The target is a YciI family protein from Oryzicola mucosus.

Target sequence: MMLFAATLRAKPGITEIRARMRPAHDAYWEPLMDRIWLAGPLLSDDGERIGQIMIVNAENQHDAHALVSNDPFAVHGCFEPFAMTAFRPSIRDGMPA

Starting binder sequence: MPIEDMTDEELLAAVRRLLAEGPNAAKALFVARFAASRLPDDPRGQEVLRQAKEKYPDLDFDN

All structures and binding effects here are model predictions, and experiments might show otherwise.

The first mutant carries E4D, N24T and R33A, and is predicted to fall far short of its parent, the best design so far, here the starting binder. No reliable bound pose emerges. In the parent, binder E4 rests on target A27, binder N24 grazes target M33, and R33, in the binder's second helix, forms a salt bridge with target D26. Alanine cannot make that bridge, a plausible cause, though the swaps are not tested separately.

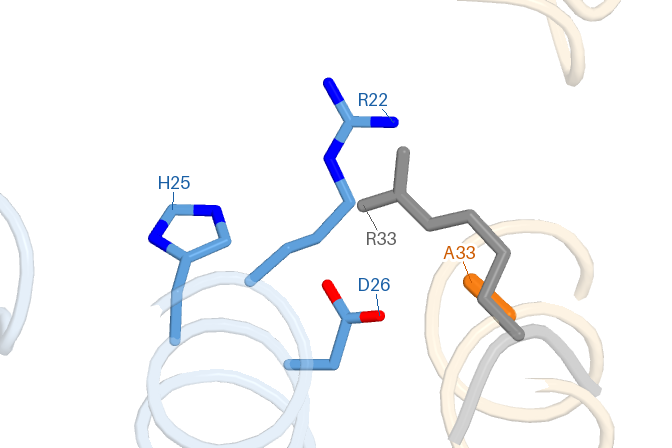
R33A, overlaid on the parent's pose near target R22, H25 and D26, with the old side chain gray, the new one orange and target residues blue. Only one of the repeated predictions is pictured each time, with dashes for its possible hydrogen bonds; some don't hold up in repeat predictions, and the text doesn't count them.

Within the binder, I3A with D62E greatly decreases predicted affinity and leaves the pose uncertain. Both sit in loops: I3 packs against target A27 and E30, while the backbone of D62 hydrogen-bonds to target R22 and R49. Alanine offers less packing surface, and the longer glutamate may shift the tail.

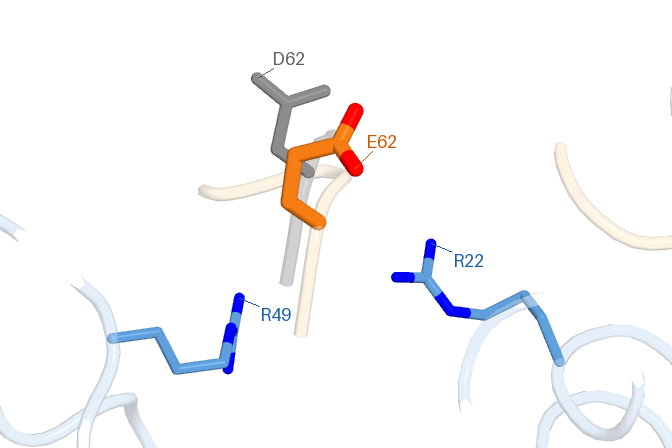
D62E beside target R22 and R49.

According to the prediction, E4Q, F30Y and R33D make the binder much worse at holding the target, with no dependable pose. Binder F30, in the second helix, normally lies against target D26, W29 and M33, and tyrosine adds a hydroxyl to that contact. Aspartate at binder position 33 would face target D26 with a like charge, probably turning attraction into repulsion.

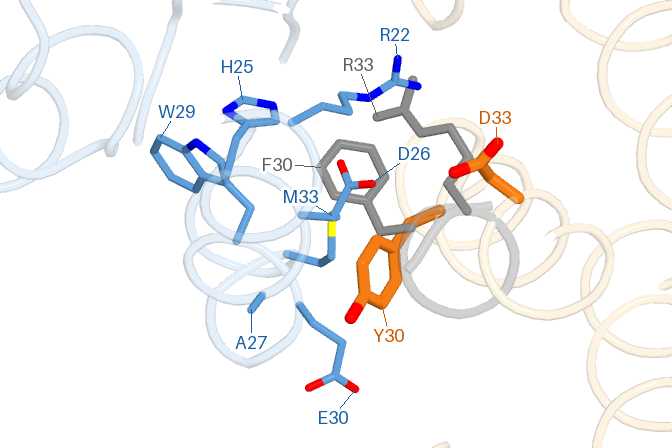
F30Y and R33D amid target R22, D26, W29 and M33.

K27H, F34P and S37D leave the modelled hold far looser, and the binder has no clear placement. All three alter the second helix, where K27 forms a salt bridge with target E30, F34 covers target P23 and A27, and S37 touches target P23. Histidine is shorter than lysine and mostly neutral, and proline tends to break helices, so either could be responsible.

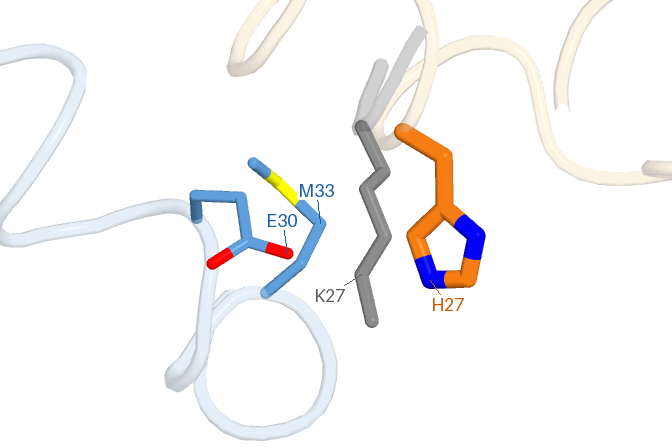
K27H, overlaid on the parent's pose near target E30 and M33.

In the structural model, F30H with F61Y sharply decreases binding, and no trustworthy complex forms. Binder F61 has no lasting target contact, so suspicion falls on position 30, where a polar ring replaces a hydrophobic one beside target W29 and M33.

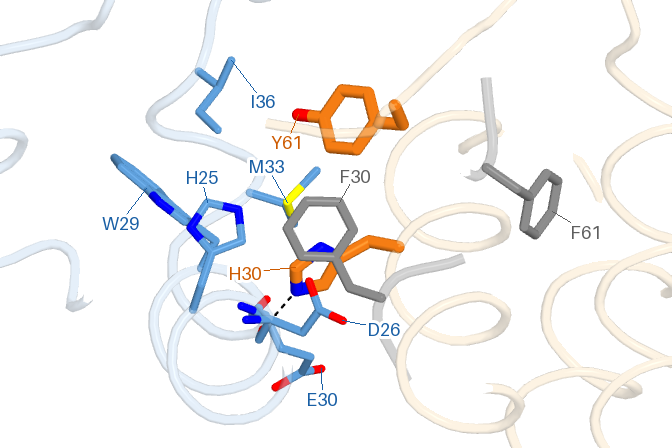
F30H and F61Y, with target D26, W29, M33 and I36.

With R33M and F34L, the predicted interface is likely far worse than the parent's, and the pose is unresolved. Methionine keeps much of arginine's length but lacks the charge that pairs with target D26. Leucine stays hydrophobic but offers no flat ring to target P23 and A27.

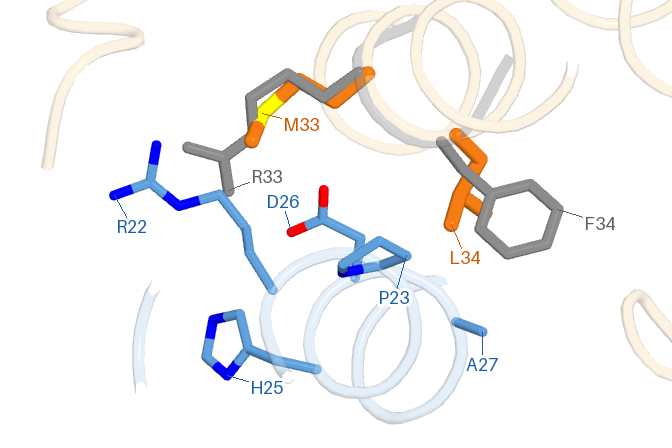
F34L and R33M, overlaid on the parent's pose near target R22, P23, D26 and A27.

Assessed together, F30W and D60S give a binder expected to underperform the parent badly, without a settled pose. Binder D60, in the tail, only brushes target P41. The likelier cause is tryptophan, which may be too bulky for the space between target D26, W29 and M33.

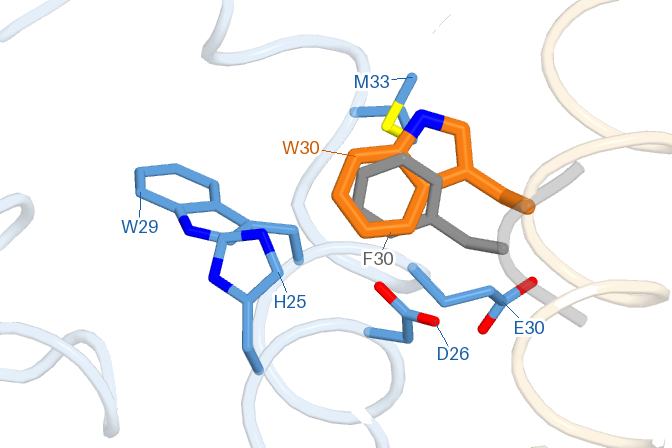
F30W among target H25, D26, W29, E30 and M33.

The pair N24K and F30Q greatly lowers the binder's computed affinity, again with no credible pose. Binder N24 is marginal to the interface, whereas glutamine at position 30 puts a polar amide against the hydrophobic side chains of target W29 and M33. The parent is still the starting binder.

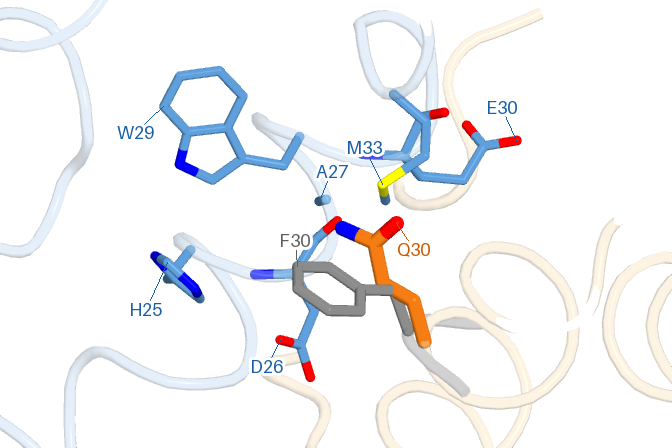
F30Q, overlaid on the parent's pose near target D26, W29 and M33.

The prediction has N24L, D60M and N63E making the binder worse at holding the target, though it keeps a pose. Binder L24 and M60 lose their predecessors' faint contacts with target M33 and P41, so their hydrophobic surface finds no steady partner. Binder E63 gains a backbone hydrogen bond to target R22, but binder D62 loses its own to target R49.

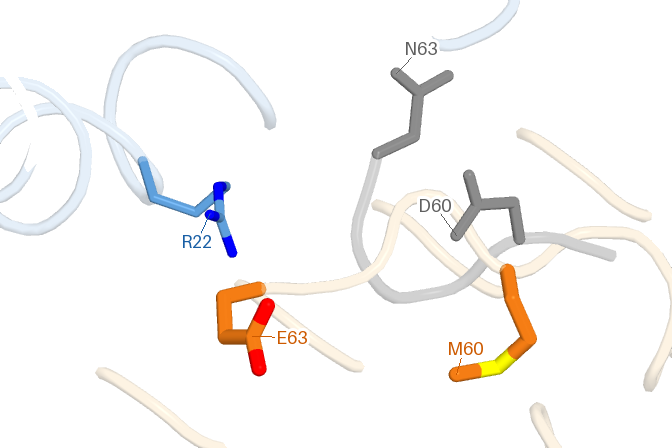
N63E and D60M with target R22, the parent overlaid on the mutant's pose.

E4M, V31I and D62I loosen the predicted hold relative to the parent. Binder M4 still packs on target A27, and binder I31 on target E30. The visible difference is in the tail, where I62 merely skims target R49 and both backbone hydrogen bonds are gone. Aspartate may help position this loop near the target's arginines.

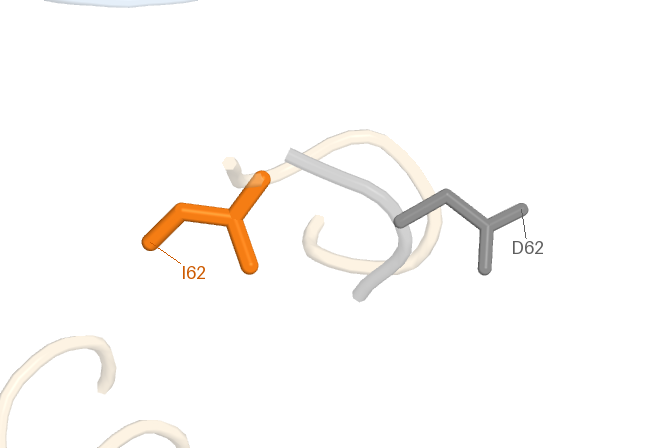
D62I, the parent overlaid on the mutant's pose, with no target residue close enough to draw.

According to the structural model, A14H with F34Y increases binding. Alanine 14, in the binder's first helix, has no steady target contact, but histidine reaches target E30 and hydrogen-bonds to it. Binder Y34 keeps the ring against target P23 and A27, and binder K27 now also packs on target M33. Binder R33 loses its packing on target D26 but keeps the salt bridge, and binder D62 loses its bond to target R49. The new hydrogen bond is an appealing explanation, though neither swap is isolated. This mutant becomes the parent.

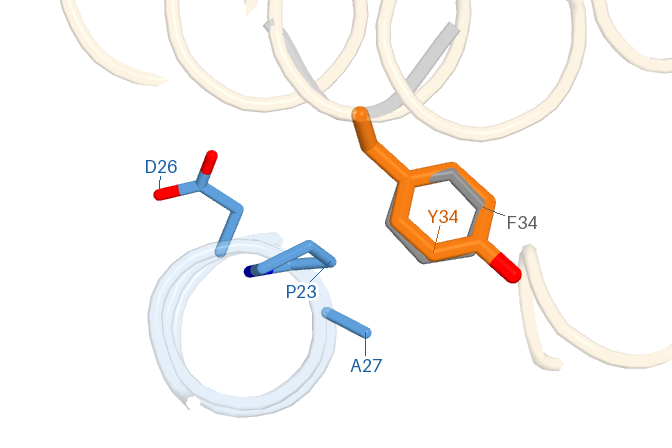
F34Y beside target P23, D26 and A27.

For R33K with S37G, the computed interface is likely much poorer than the new parent's, with no convincing pose. Lysine keeps the positive charge, but it is shorter and lacks arginine's broad guanidinium group, so it may pair less well with target D26. Glycine also removes the side chain that touches target P23 and may weaken the binder's helix.

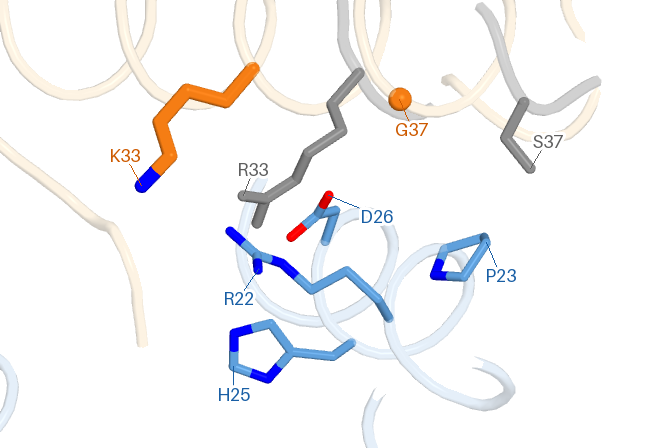
R33K and S37G near target R22, P23, H25 and D26.

On assessment, V31I with R33M is predicted to perform far below the parent, and the binder finds no consistent position. V31I has already appeared in a mutant that kept its pose and its contact with target E30. That points toward R33M and the missing salt bridge to target D26.

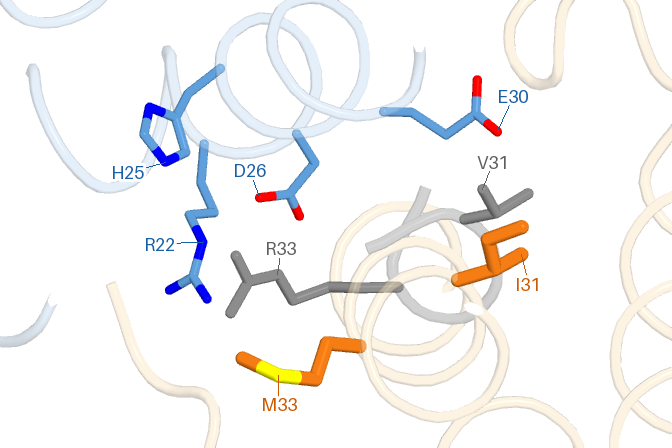
R33M and V31I with target R22, H25, D26 and E30.

Within the binder, P23K, V31A and N63P greatly increase predicted affinity. Binder position 23, in a loop, has no steady target contact before or after. The smaller A31 still packs on target E30, and the terminal P63 now lightly touches target R18, R22 and R49. More happens nearby: binder K27 gains a hydrogen bond to the backbone of target E30, binder F30 adds packing on that same glutamate, and binder R33 packs on target D26 again. Alanine may let the helix settle closer, but the credit belongs to the set. All three swaps pass into the new parent.

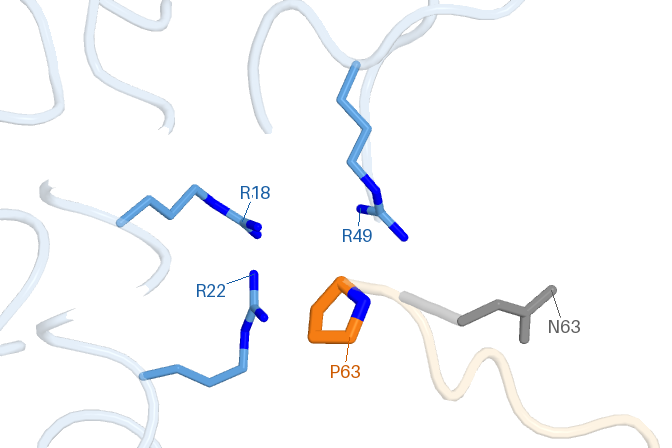
N63P near target R18, R22 and R49, the parent overlaid on the mutant's pose.

By the prediction, A26Q, Y34E and P63F make the binder far worse at holding the target, leaving no reliable pose. Binder A26 packs against target M33, where glutamine may not fit. Glutamate replaces the ring over target P23 and A27 with a negative charge, on a helix face that is already acidic. Phenylalanine adds bulk to a tail that makes only light contact.

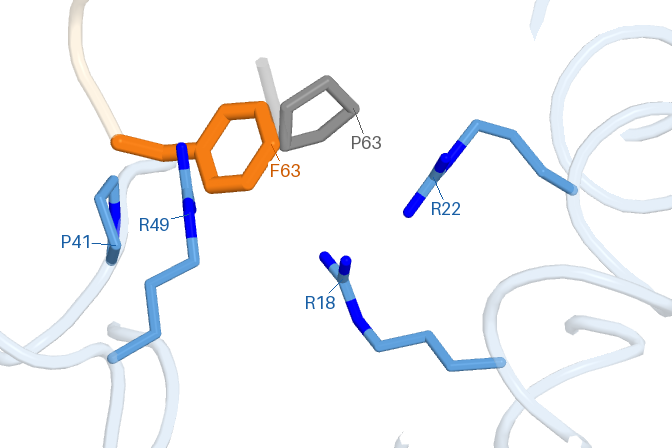
P63F, overlaid on the parent's pose near target R18, R22, P41 and R49.

H14Q, K27V and S37A leave the modelled grip much looser than the parent's. Binder Q14 loses the hydrogen bond to target E30. Binder V27 still packs on target E30 and M33, but makes neither lysine's salt bridge nor its hydrogen bond. Binder F30 and A31 also come away from target E30, while binder A37 keeps the contact with target P23. The losses cluster on one target glutamate, suggesting that it is a central anchor.

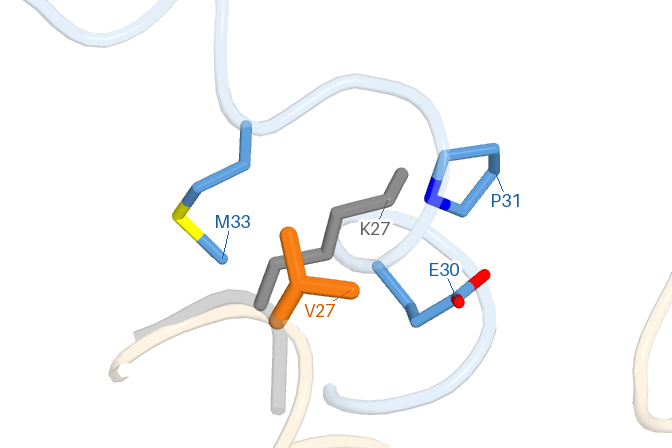
K27V beside target E30, P31 and M33.

In the structural model, F30I with S37D leaves binding about the same. Binder I30 packs on target D26, E30 and M33 but no longer reaches target H25 or W29. Binder D37 trades packing on target P23 for a salt bridge with target R22, though it sits near the like charge of target D26. Binder Y34 gains packing on target D26 as binder R33 loses it, and binder K27 loses its polar bonds to target E30. Gains and losses may cancel, and the parent stays.

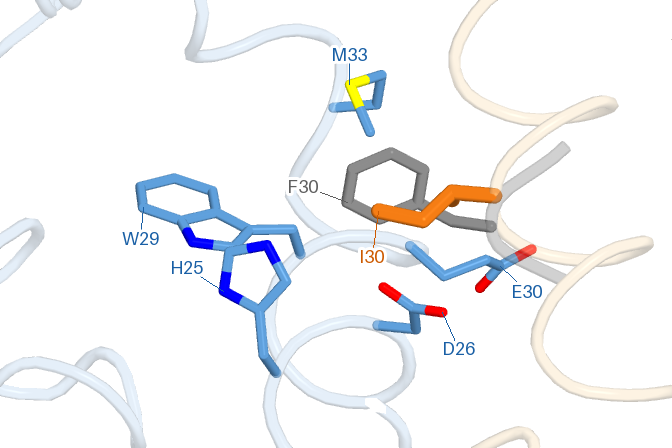
F30I among target H25, D26, W29, E30 and M33.

The best design overall carries A14H, P23K, V31A, F34Y and N63P. It is predicted to bind far better than the starting binder, with a confidently modelled interface.

Final binder sequence: MPIEDMTDEELLAHVRRLLAEGKNAAKALFAARYAASRLPDDPRGQEVLRQAKEKYPDLDFDP

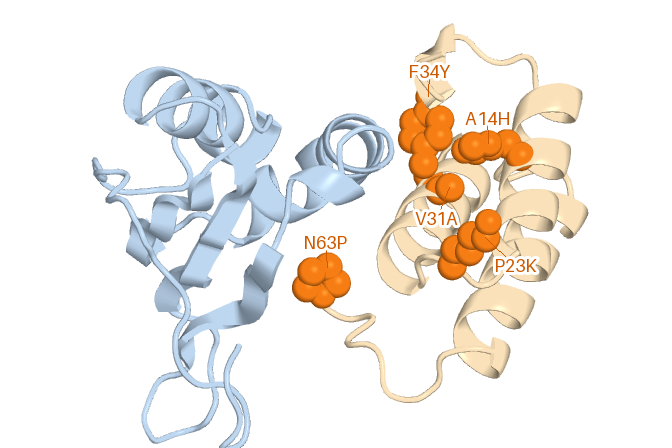
The final complex, with the target pale blue, the binder pale orange and the side chains that differ from the start as orange spheres.

The predictions favor a binder that lays its second helix along the target's helical stretch from R22 to M33 and engages both acids there. Target D26 wants arginine at binder position 33: every mutant replacing it, even with lysine, loses its pose, though each also carries other swaps. Target E30 is best served by lysine at binder position 27 and histidine at 14, with a small alanine packing alongside at 31.

Binder position 30 favors a hydrophobic side chain of moderate size against the target's W29 and M33 patch. Phenylalanine fits, and isoleucine is tolerated alongside S37D, whereas polar or larger replacements appear only in much weaker predicted binders. Position 34 favors an aromatic ring over target P23 and A27. Binder I3, A26 and S37 supply packing at the edges, and binder D62 keeps a backbone hydrogen bond to target R49.

The predictions argue against removing the positive charge that pairs with target D26, giving up the bonds to target E30 with nothing in return, putting proline in the contact helix, or adding hydrophobic loop residues that have nothing to pack against.